Fitting a helical minibinder to an RNase H domain

How can a binder grip a surface where small nonpolar side chains lie among charged ones? It has to cover the former without stranding the latter away from water. That is the problem posed by this site on an RNase H type-1 domain-containing protein from Sphingomonadales.

Target sequence: MKLWFDGGARPNPGPIETAVVLRGVADIRRGPGDGTNEQAEWLALLHALEIATAQGLSDIILIGDSLSVIRQAGGRQPSDSRYIDRFRALAGGFDRVRLRHVGRSHNLAGGALERARWGR

Starting binder, 93 residues: QRLSSRERREARSEERYAVIFAINAVVKALVRRLRRRAHDSGGSEEAKEMIRALRRRQREAVAPLIRSDDERRVQSAAAAFLRVLIRVLLSLR

Predicted structure:
Amino acid sequence: MKLWFDGGARPNPGPIETAVVLRGVADIRRGPGDGTNEQAEWLALLHALEIATAQGLSDIILIGDSLSVIRQAGGRQPSDSRYIDRFRALAGGFDRVRLRHVGRSHNLAGGALERARWGR
Amino acid sequence: QRLSSRERREARSEERYAVIFAINAVVKALVRRLRRRAHDSGGSEEAKEMIRALRRRQREAVAPLIRSDDERRVQSAAAAFLRVLIRVLLSLR
């Protein structure tokens, strides 16, 4: 099952927003508070795992456009992010978690996040 | 010493993620044992049903730990998971 995630802070740093798309349905979150774009991407990844857990999914593909976060979460790059332990805890509840990088124009969650900003 | 509201929320969050990690680790080990028993006995349908039940209770136990501010709901979900855990362990005897 594919879950698309994107996070950002506009301005950067500034208010955090995150989006997850599952089966074409977007879920948008604002907060917690302010942060950087990288923090927002980590929070978006955790947001996707929360949705996947609540939906009872067991084999997931997490798709995003932050190469740094994806490499860190996937273990291809060391991480000193305060979110890595939370990612590992949540990911351990799945039979399989795969991470996939796509370009920004191909990230469905990025489009959903921009639409939410215009509709606020 | 008295913790701030922020420090209390952060401490609770860390405790909850430690519990999530433990739940997920135990379920992973039990699923491996159930699969091994099914392989050894040639009976896979009972193991599949038990694995599905265990995974369902695992998810029901984890979700409140992530999202709920209600400690009674968190404790109730943990208790329900523990009951299923004990049932699975007894079946593996």

Nothing here was measured: every structure and effect comes from a prediction model. Replacements are always in the binder, and each mutant is made from and compared with the template, the best design so far.

1. Binder S13, in helix 1, hydrogen-bonds to target R86. What is your call on S13->I: keep, cut or indifferent? Keep; predicted binding improves, and this becomes the template. I13 only grazes the arginine, but binder E10 gains a salt bridge to it. Losing the hydroxyl may free the arginine to pair with a charged partner.

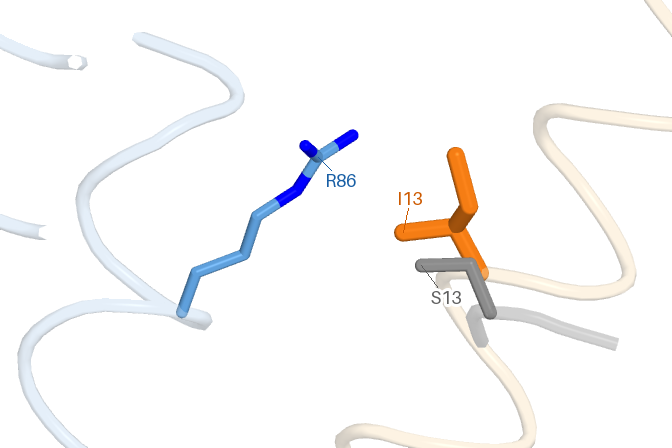
S13->I beside target R86, with the old side chain gray, the new one orange and target residues blue, as in all close-ups. Here and below, any dashes link polar atoms that lie close in one sampled model; the description keeps to bonds found in a majority of the models.

2. I20, also in helix 1, rests against target A89 and L90. Can you order I20->S without worrying about losing binding? No, predicted binding drops sharply, and the model cannot place the binder with confidence. Small, polar serine probably leaves this nonpolar patch poorly covered.

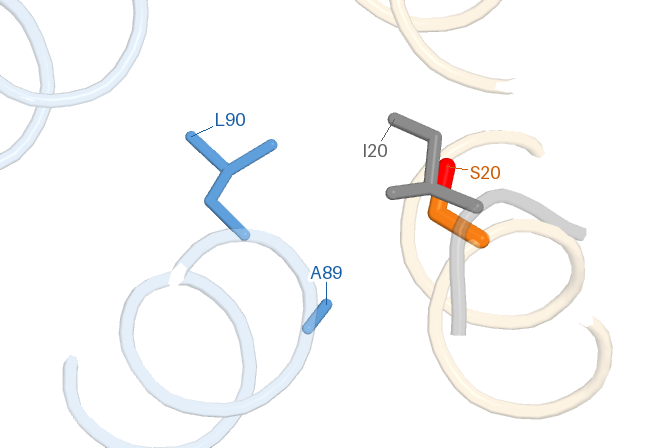
I20->S with target A89 and L90.

3. E10 forms salt bridges with target R82 and R86, and R35 with target D95. In helix 2, R59 lies against target G56, and I66 against target E50 and L90. What's the verdict on E10->D, R35->K, R59->A and I66->P together? Unfavorable: much weaker predicted binding, with no reliable pose. Proline could disturb the helix, and aspartate has less reach than glutamate, but the replacements cannot be judged separately.

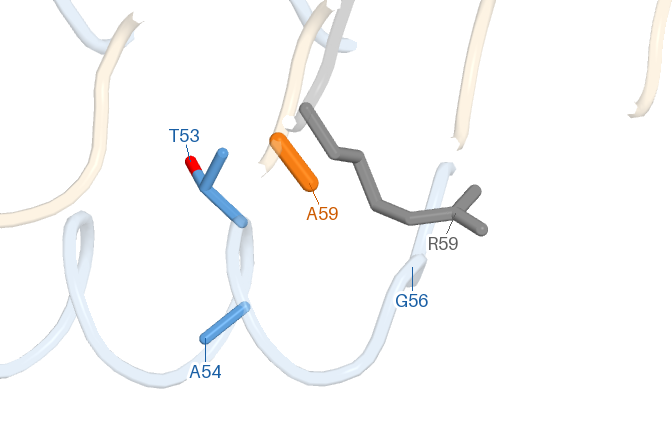
R59->A with target T53, A54 and G56.

4. Consider I66 alone, still against target E50 and L90. True or false: I66->K would favor binding? False; it is predicted to disfavor binding strongly, leaving the pose uncertain. Lysine might seem a natural partner for the glutamate, but burying a charge beside the leucine probably costs more than pairing could repay.

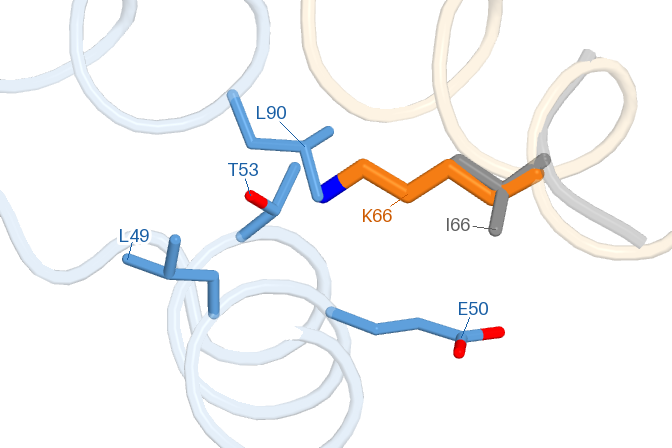
I66->K overlaid on the template's pose, with target L49, E50, T53 and L90.

5. E10 pairs with target R82 and R86, Y17 lies on target R86 and L90, Q58 brushes target G93, and R59 meets target G56. What verdict would you give E10->Q, Y17->K, Q58->M and R59->Q? Unfavorable; computed binding falls steeply, and no trustworthy complex emerges. Removing an acid and adding a lysine near the target's arginines may create repulsion, though neither change is isolated.

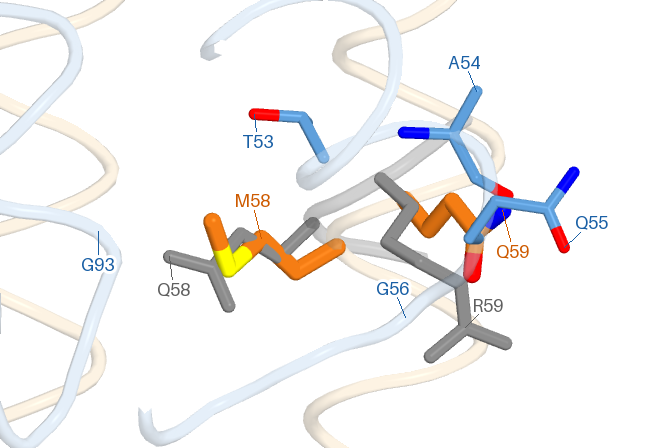
R59->Q and Q58->M overlaid on the template's pose, with target T53, A54, Q55, G56 and G93.

6. E10 and R35 make their salt bridges, Q58 skims target G93, and K28 has no lasting partner. Keep, cut or indifferent for E10->D, K28->M, R35->L and Q58->N? Cut; modelled binding is far worse and the placement doubtful. Shortening one bridging side chain and neutralizing another could loosen the interface, but the blame cannot be divided.

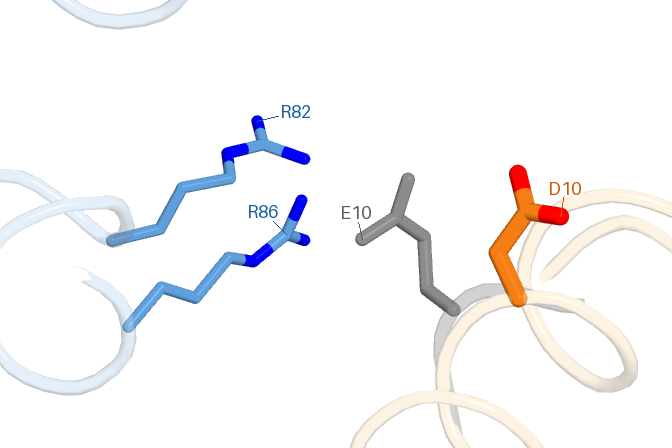
E10->D overlaid on the template's pose, with target R82 and R86.

7. I13 grazes target R86, and Y17 covers target R86 and L90. N24 hydrogen-bonds to the backbone of target A89 and lies over target G92 and G93, while R67 bridges to target E50 beside the like-charged target R29. Is it safe to order I13->Q, Y17->V, N24->I and R67->M? No, binding is expected to drop heavily, and no dependable pose is found. The mutant gives up an aromatic ring, a hydrogen-bonding amide and a charge, any of which might matter.

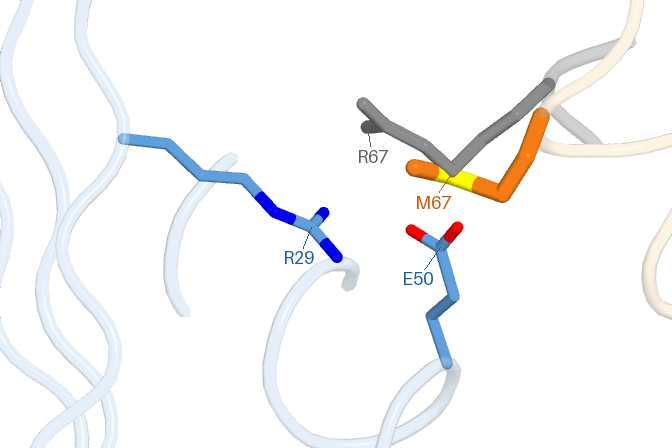
R67->M overlaid on the template's pose, with target R29 and E50.

8. Y17 sits on target R86 and L90, R35 pairs with target D95, R59 touches target G56, and A63 in helix 2 makes no steady contact. What's the verdict on Y17->F, R35->K, R59->P and A63->L? Favorable: much stronger predicted binding, making this the new template. F17 adds target A89 to the ring's contacts, P59 meets target T53, and L63 reaches target T53 and A54, while K35 loses the salt bridge. Broader nonpolar packing is a plausible cause, although no single replacement can be credited.

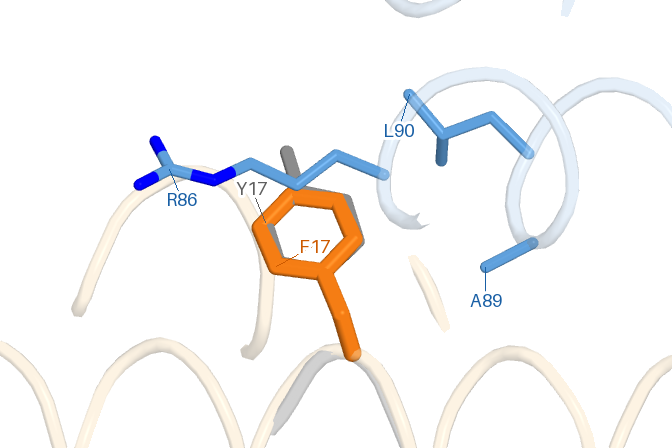
Y17->F with target R86, A89 and L90.

9. F17 now spans target R86, A89 and L90. True or false: F17->N would favor binding? False; predicted binding weakens. N17 retains only the arginine contact, and E10 loses its salt bridge. Binder K28 gains hydrogen bonds to the backbone of target G92 and F94, but these apparently cannot make up for the losses.

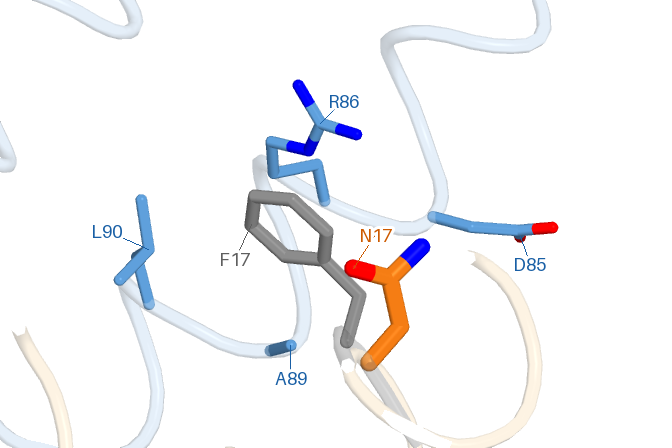
F17->N with target D85, R86, A89 and L90.

10. V62, in helix 2, lightly touches target T53 and L90. What verdict would you give V62->I? Neutral; computed binding is about flat, so the template stays. Isoleucine makes the same faint contacts, suggesting that its extra carbon finds little to cover.

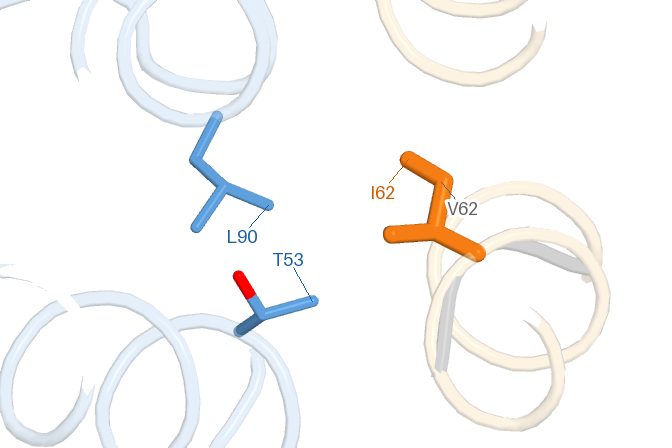
V62->I with target T53 and L90.

11. E10 bridges to target R86, I20 covers target A89 and L90, F21 leans on target A89, and P59 on target T53. What is your call on E10->K, I20->M, F21->L and P59->V? Cut; predicted binding worsens greatly, with no credible pose. Lysine facing the arginine is one suspect, and reshaped nonpolar packing is another.

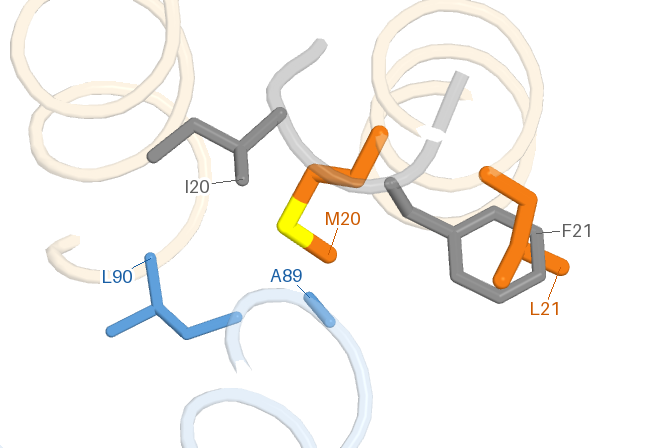
I20->M and F21->L with target A89 and L90.

12. P59 rests on target T53. Can you order P59->R without worrying about losing binding? Yes, predicted binding holds roughly steady, and the template is unchanged. The restored arginine touches target T53, A54 and G56 without a clear benefit. This suggests that mutant 8 does not owe its gain to proline.

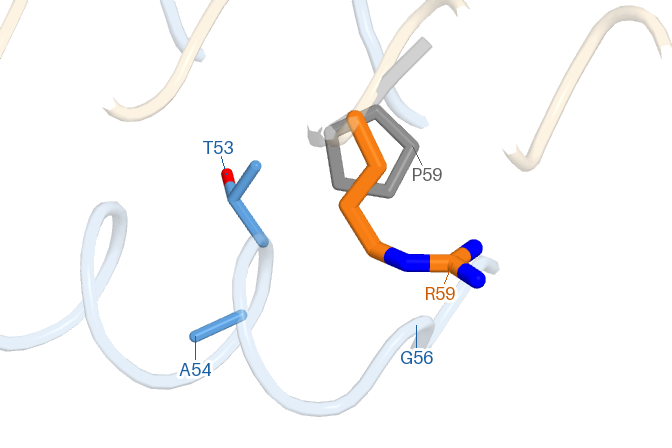
P59->R with target T53, A54 and G56.

13. S41 sits in a binder loop with no stable target contact. What's the verdict on S41->G? Indifferent: no real change is predicted, and it is not carried forward. Glycine makes no steady contact either, so the position probably contributes little.

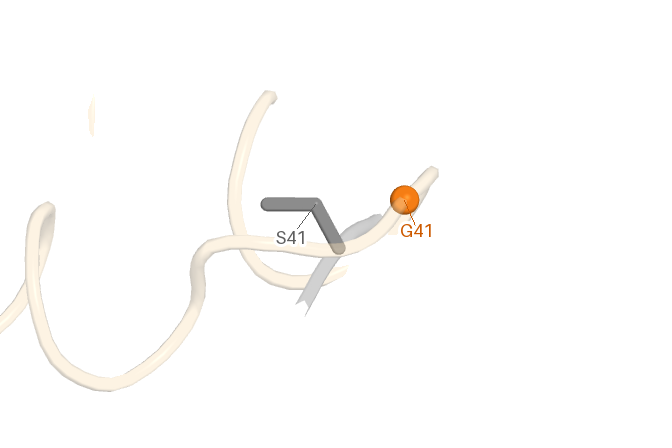
S41->G, with no target residue close enough to draw.

14. E10 pairs with target R86, F17 covers target R86, A89 and L90, I66 meets target E50 and L90, and R67 bridges to target E50 near target R29. True or false: E10->M, F17->L, I66->M and R67->V would favor binding? False; modelled binding is far weaker and the pose unresolved. Added nonpolar character may be a poor trade for the salt bridges and the ring, though their shares are unknown.

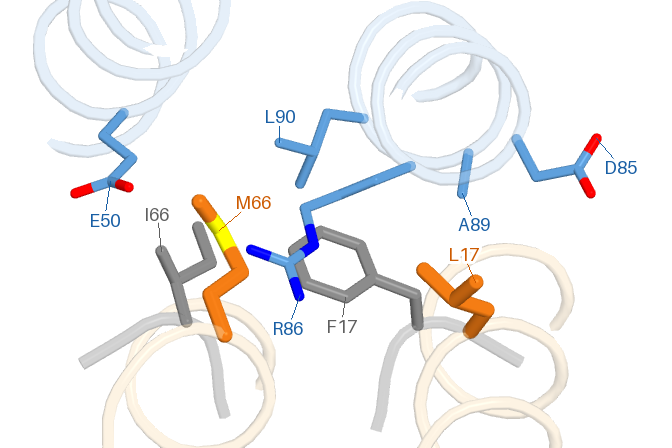
F17->L and I66->M with target E50, D85, R86, A89 and L90.

15. I66 packs against target E50 and L90. What verdict would you give I66->L? Neutral; predicted binding is about level, and the template keeps isoleucine. Leucine holds the same contacts. Set beside the lysine result, this suggests that nonpolar bulk matters more here than exact branching.

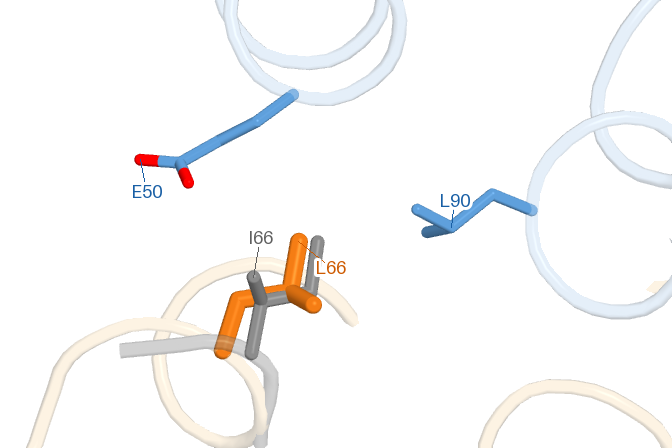
I66->L with target E50 and L90.

16. D70, in a binder loop, has no consistent target partner. Keep, cut or indifferent for D70->S? Indifferent; computed binding hardly moves, and the template stands. Serine also finds no partner, so this charge seems dispensable.

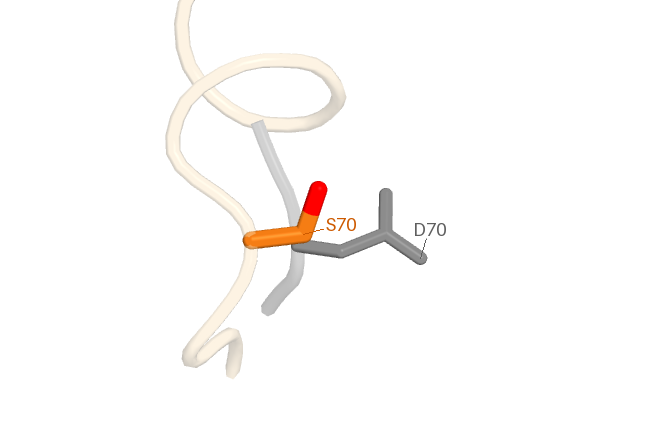
D70->S, with no target residue close enough to draw.

The best design is mutant 8, carrying S13->I, Y17->F, R35->K, R59->P and A63->L. Its interface is modelled with confidence, and it is predicted to bind far better than the starting binder.

Final sequence: QRLSSRERREARIEERFAVIFAINAVVKALVRRLKRRAHDSGGSEEAKEMIRALRRRQPEAVLPLIRSDDERRVQSAAAAFLRVLIRVLLSLR

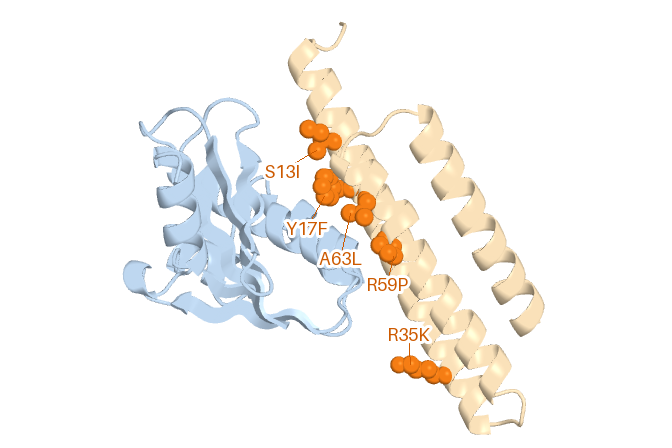
The final complex, with the target pale blue, the binder pale orange and side chains that differ from the start as orange spheres.

What does this target want? The predictions favor nonpolar cover over target A89 and L90, supplied by binder F17, I20 and F21, with isoleucine or leucine at binder position 66. They prefer isoleucine to serine at position 13. Binder L63 extends the packing to target T53 and A54, though it is never tested alone.

Around this core, the favored design pairs binder E10 with target R86, binder R55 with target D95, and binder R67 with target E50, while binder N24 hydrogen-bonds to the target backbone. These are sensible to retain, but their separate worth is untested. Binder positions 41, 59, 62 and 70 tolerate the single replacements tried. Above all, the predictions argue against small polar side chains at binder positions 17 and 20, and against lysine at 66.